Interface mutations in a minibinder designed against a Mobiluncus MmcQ/YjbR family protein

A tryptophan on a β-strand, set among other aromatic side chains near a histidine-bearing loop, marked the modelled binding site on the target, an MmcQ/YjbR family DNA-binding protein from Mobiluncus. All structures and outcomes described here were predicted by computation, and none was tested in the laboratory.

Target sequence: MKAEELWDQARAVALELPGAEPWVYSPQWEAVKVCGKWFAVMVEVRDTPVVNLAVLPEDGLALTQRYAEITPGWHMNKDRWISVHPGGEVDLDLLKELVEESYLNVVSRLPKLVRQKLARHSNIHQPRR

Starting binder, 63 residues: NLFKELLKKLKPYLSPEQLKQLEKSYEEFKKDFEENSDGSNPAYVAVTTFQFAKRQAKILKKQ

Backbone model:
């Protein structure tokens, strides 16, 4: 993924997901939230755009071993987050999958009533493709 | 108290409204950051964000 496209593509995918809301702290730290929780975090690391995404620990380990541009989450809980850097093998299709998996990961931690309310307004029950 | 030292340094360059908004934004960020962080101090992230804004404001003020 080109550096200048990484945030735009991650943000676009994230904002299509049910209940996703944009959130901006600064030009160097943005997020997309679901029910008040970050699931895609656009951060700048030494002038380079990076996306932090939630993962299961075993998936995070596998991804960081497979892709040079995927590292443990910058400033994040390393068991639960990865960082996706630009300029590697991660293309739009994989980025979309990672963003969607992050969303599902975060949603799975929400209270049941909140998850049910979110599902009434969306296609969240459709299997990933 | 790293964030309060940042505010002190920015005070000459920002309006009272901008400072109030910065404090509010930081408190919201801090809450979210600490929920997800590796234990890093959220003020370090805030410092790097606003050091650039301070330099730009100082340059404009000199004009």

Each variant was made from the incumbent, the best binder up to that point, and compared with it. Mutations were carried forward only when a variant became the incumbent.

The first variant changed S to A at position 25, in binder helix 2, where the serine rested against target Y25. The mutation was predicted to be tolerated, without gain, and was not kept. Alanine made no lasting contact, but the binder shifted and brought its F52 against target Y25, which may have compensated.

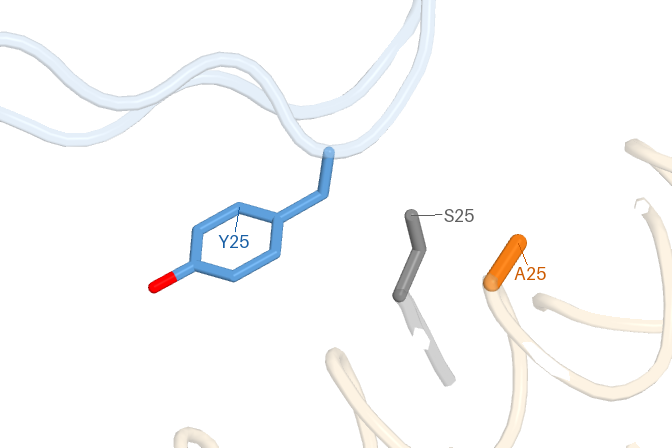
S to A at position 25 beside target Y25, with the old side chain gray, the new one orange and target residues blue. Throughout, dashed lines are the polar contacts of just the one model drawn; the discussion ignores those that don't recur across predictions.

S to T at position 40, in the loop between binder helices 2 and 3, replaced a serine hydrogen-bonded to target H75. This variant ranked higher and became the incumbent. Threonine only grazed target H75, M76 and N77, so the benefit probably came from an accompanying shift in pose, which gave binder N36 and S37 hydrogen bonds to the backbone of target W38 and N77, respectively.

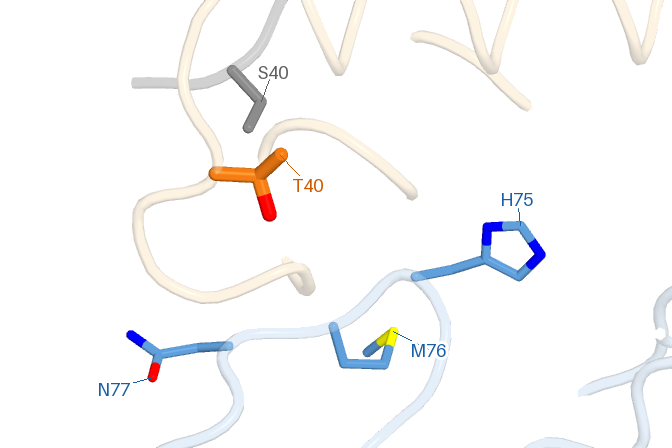
S to T at position 40 near target H75, M76 and N77, with the old binder superposed on the new pose.

In helix 3, I to N at position 59 replaced an isoleucine lying against target P27. The result was a far poorer predicted binder and was discarded. Asparagine found no steady partner in this model, suggesting that a nonpolar contact had been given up for little return.

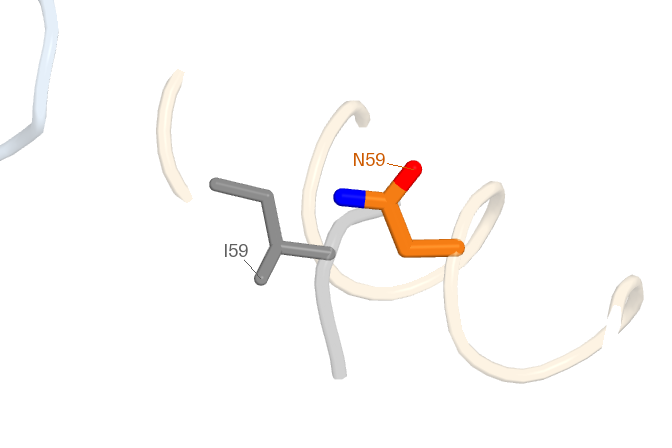
I to N at position 59, with the old binder superposed on the new pose.

F to V at position 33, in helix 2, removed a ring that contacted target W29, W38 and H75. This was predicted to be severely damaging and was rejected. The binder could no longer be placed reliably, plausibly because valine was too short to span these aromatic residues.

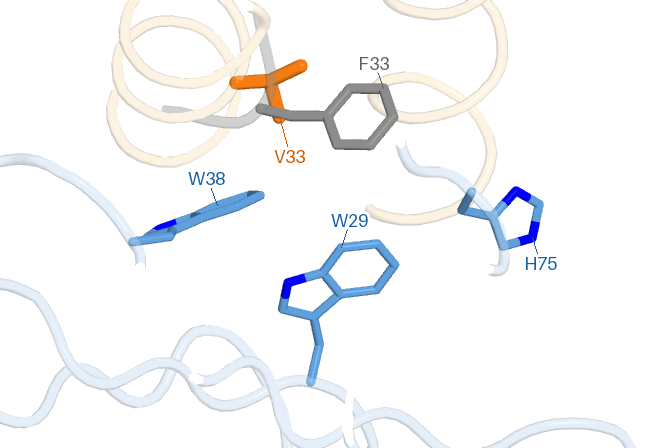
F to V at position 33, with target W29, W38 and H75.

A to E at position 46 altered a helix 3 residue with no persistent target contact. The mutation was expected to help and was retained. Glutamate also stayed clear of the target, although binder T40 gained hydrogen bonds to the backbone of target H75 and M76. Any benefit appeared to be indirect.

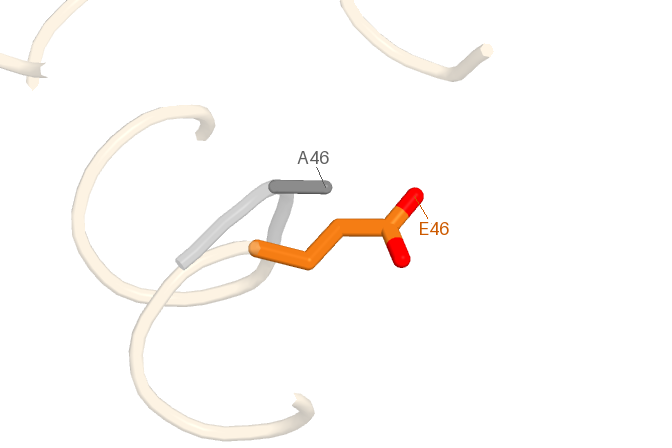
A to E at position 46 of the binder.

F to H at position 33 was paired with G to V at position 39. The phenylalanine met target W29, W38 and H75, while the loop glycine brushed target N77. The pair ranked far lower and was dropped. Histidine still touched both tryptophans and hydrogen-bonded to the backbone of target H75, valine reached target M76, and binder T40 lost its hydrogen bonds to the target backbone. Together with the earlier valine at position 33, this suggested a need for a large nonpolar ring there, although the two mutations were not separated.

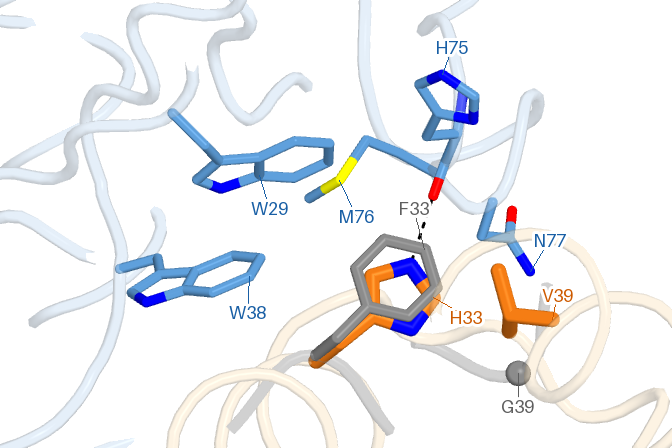
F to H at position 33 and G to V at position 39, with target W29, W38, H75, M76 and N77.

G to V at position 39 was next combined with I to N at position 59, replacing residues that skimmed target N77 and leaned on target P27, respectively. The combination was predicted to be advantageous and became the incumbent. Valine again met target M76, and asparagine now lay against target P27 and hydrogen-bonded to target Q28. Both mutations had appeared in much lower-ranking variants, so their effects seemed to depend on the surrounding sequence, and neither could be credited alone.

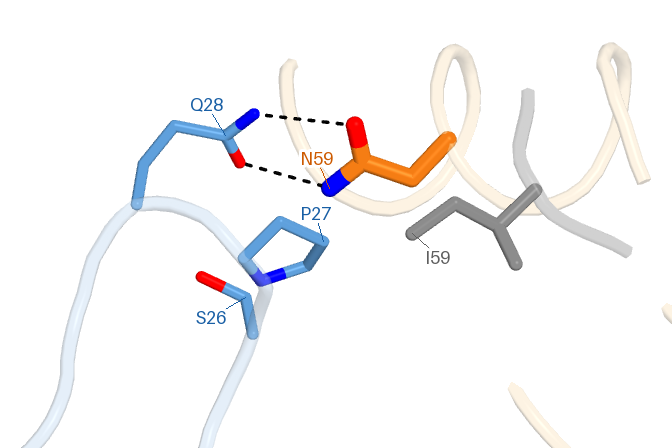
I to N at position 59, with target S26, P27 and Q28.

N to Y at position 36, at the end of helix 2, replaced an asparagine that touched target K37 and W38 and hydrogen-bonded to the latter's backbone. The variant ranked lower and was set aside. Tyrosine kept that bond and reached target M76, N77 and W81, but binder S37 lost its hold on target M76 and N77. The larger residue may have gained contacts at its neighbour's expense.

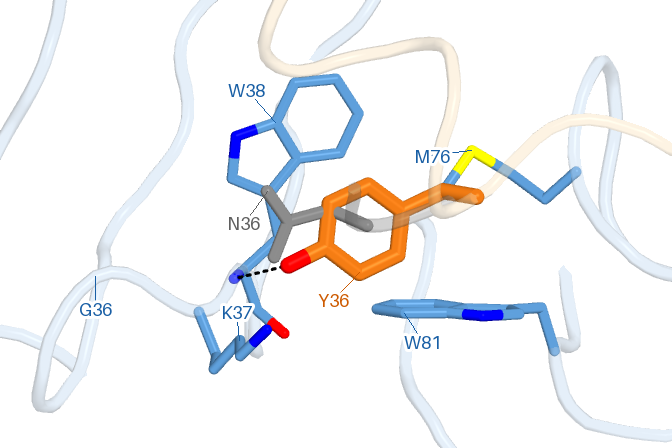
N to Y at position 36, with target K37, W38, M76 and W81.

In helix 3, Y to E at position 44 and Q to V at position 56 changed residues contacting target H75 and S26, respectively. The ranking hardly moved, and the incumbent stood. Glutamate had no steady partner and valine only grazed target S26, while binder T48 gained contact with target W29. The original contacts may have been dispensable, or their loss offset.

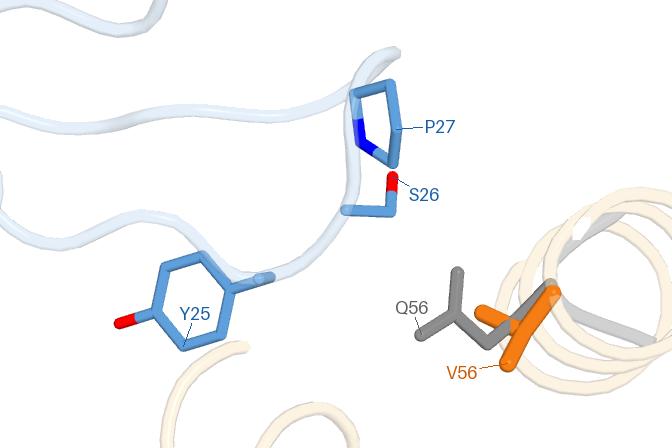
Q to V at position 56, with target Y25, S26 and P27.

D to G at position 38 came with Q to I at position 56. The loop aspartate touched target N77 and R80, hydrogen-bonded to target W81 and formed a salt bridge with target R109; the glutamine met target S26. These mutations were expected to hurt and were not adopted. Isoleucine preserved the contact with target S26, whereas glycine kept only a backbone hydrogen bond to target N77. Losing a carboxylate beside two arginines was the likelier cause, though it was not tested alone.

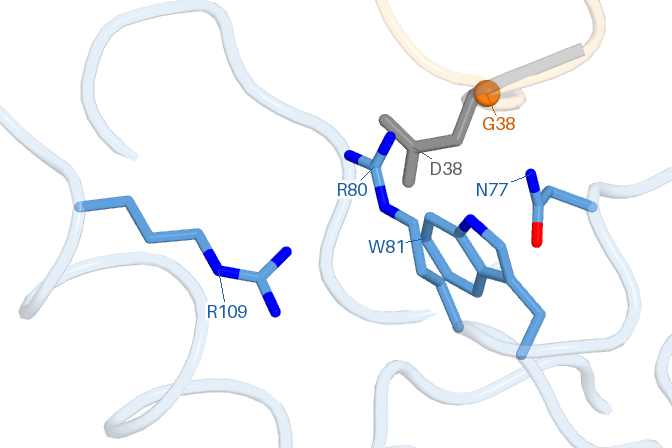
D to G at position 38, with target N77, R80, W81 and R109.

T to I at position 48 exchanged a helix 3 threonine lying against target H75. Predicted to be tolerated but no better, it was not carried forward. Isoleucine made the same contact, suggesting that the hydroxyl group mattered little.

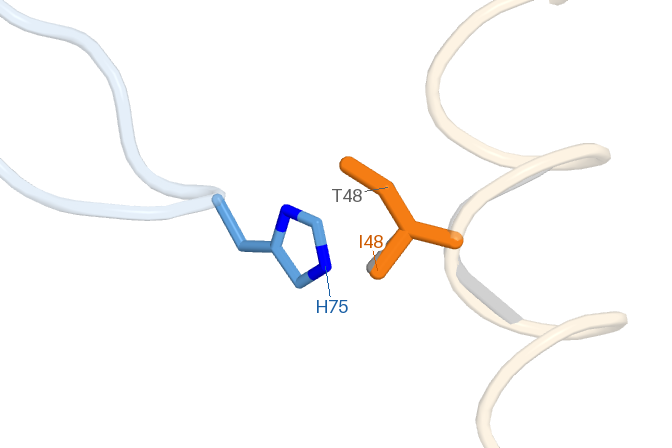
T to I at position 48, with target H75.

Y to E at position 44 was then joined by K to A at position 54, also in helix 3. The tyrosine touched target H75, and the lysine had no regular target partner. This variant was a better predicted binder and became the incumbent. Neither new residue engaged the target steadily, and binder T48 again reached target W29. That contact had also appeared in the earlier, neutral pairing, so the contacts did not explain the gain.

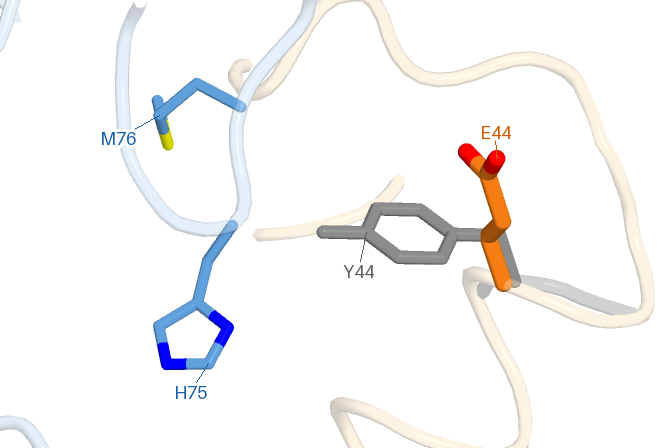
Y to E at position 44, with target H75 and M76.

E to K at position 27, in helix 2, accompanied R to Q at position 55, in helix 3. The glutamate made no sustained target contact, while the arginine touched target Q28 and formed a salt bridge with target E44. The variant ranked about level with the incumbent, which remained. Lysine found no partner, and glutamine still met target Q28 without the salt bridge, which therefore seemed inessential.

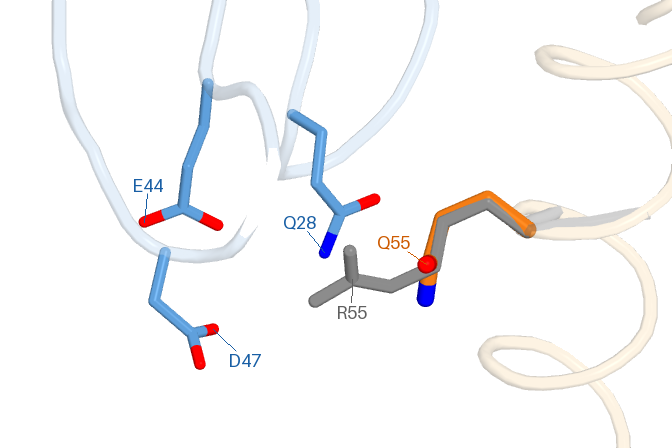
R to Q at position 55, with target Q28, E44 and D47.

E to Y at position 28 was tried with S to V at position 37. The helix 2 glutamate lay against target W23 and Y25; the loop serine touched target M76 and shared a backbone hydrogen bond with target N77. The pair was predicted to be highly damaging and was rejected. No reliable complex emerged. Added bulk at either position could have disrupted the fit.

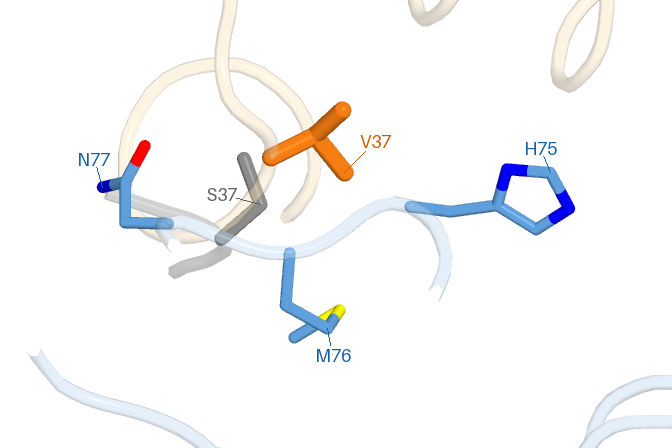
S to V at position 37, with target H75, M76 and N77.

R to K at position 55 replaced the arginine that contacted target Q28 and target E44. It was expected neither to help nor to hurt, and arginine stayed. Lysine still touched target Q28 but paired its charge with target D47, consistent with a permissive position.

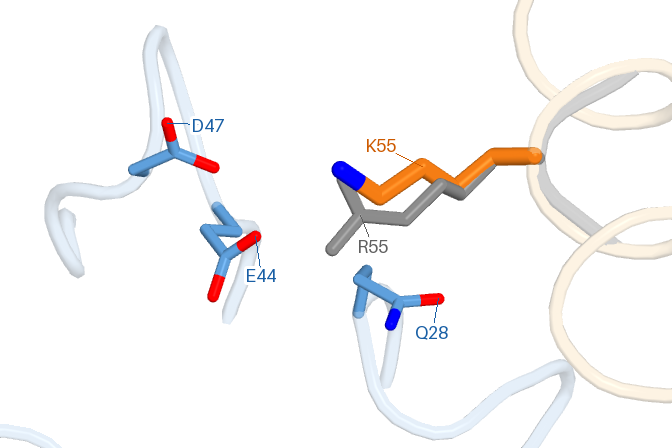
R to K at position 55, with target Q28, E44 and D47.

In helix 2, F to Y at position 29 was combined with N to D at position 36. The phenylalanine sat against target Y25 and W29, and the asparagine touched target K37 and hydrogen-bonded to the backbone of target W38. The variant ranked far lower and was discarded. No dependable pose was obtained. The added hydroxyl may have fitted poorly among the rings, or aspartate may have lacked a needed hydrogen-bond donor.

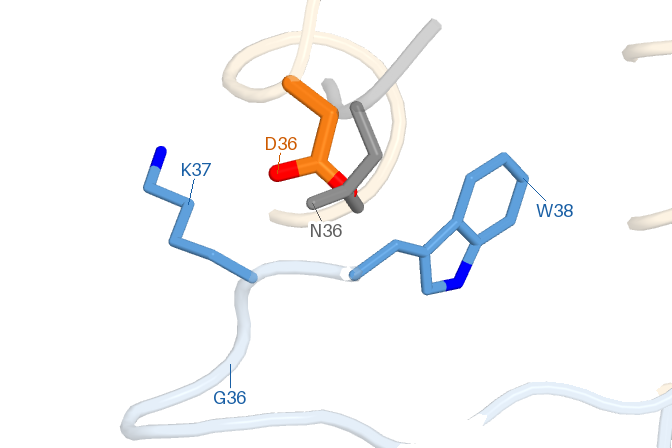
N to D at position 36, with target G36, K37 and W38.

The best design overall carried G to V at position 39, S to T at position 40, Y to E at position 44, A to E at position 46, K to A at position 54 and I to N at position 59. It was a far better predicted binder than the starting design, and its interface was modelled with confidence.

Final sequence: NLFKELLKKLKPYLSPEQLKQLEKSYEEFKKDFEENSDVTNPAEVEVTTFQFAARQAKNLKKQ

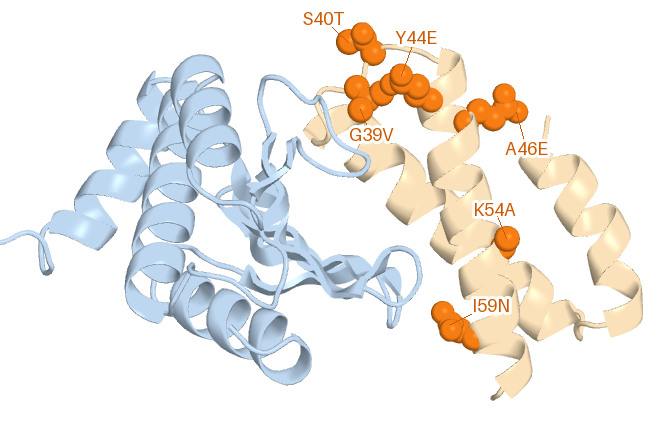
The final complex, with the target pale blue, the binder pale orange and side chains that differ from the start shown as orange spheres.

The predictions favored a binder that covered target Y25, W29, W38 and H75 with large nonpolar rings, supplied by binder F29, F33 and F52. The evidence was strongest for F33; F52 was never mutated, nor was binder D32, which paired with target K33. They also favored compact polar residues at binder positions 36 to 38: asparagine to bond with the backbone of target W38, serine beside target M76 and N77, and aspartate facing target R80, W81 and R109. Binder V39 against target M76 and binder N59 against target P27 and Q28 were favored in combination, on a background containing T40 and E46, while positions 25, 48 and 55 accepted the substitutions tried. The predictions argued against a smaller or more polar residue at position 33, against tyrosine at 36 and, on evidence from paired mutations only, against added bulk at 28 and 37, a hydroxyl at 29, a charge at 36 or loss of the carboxylate at 38.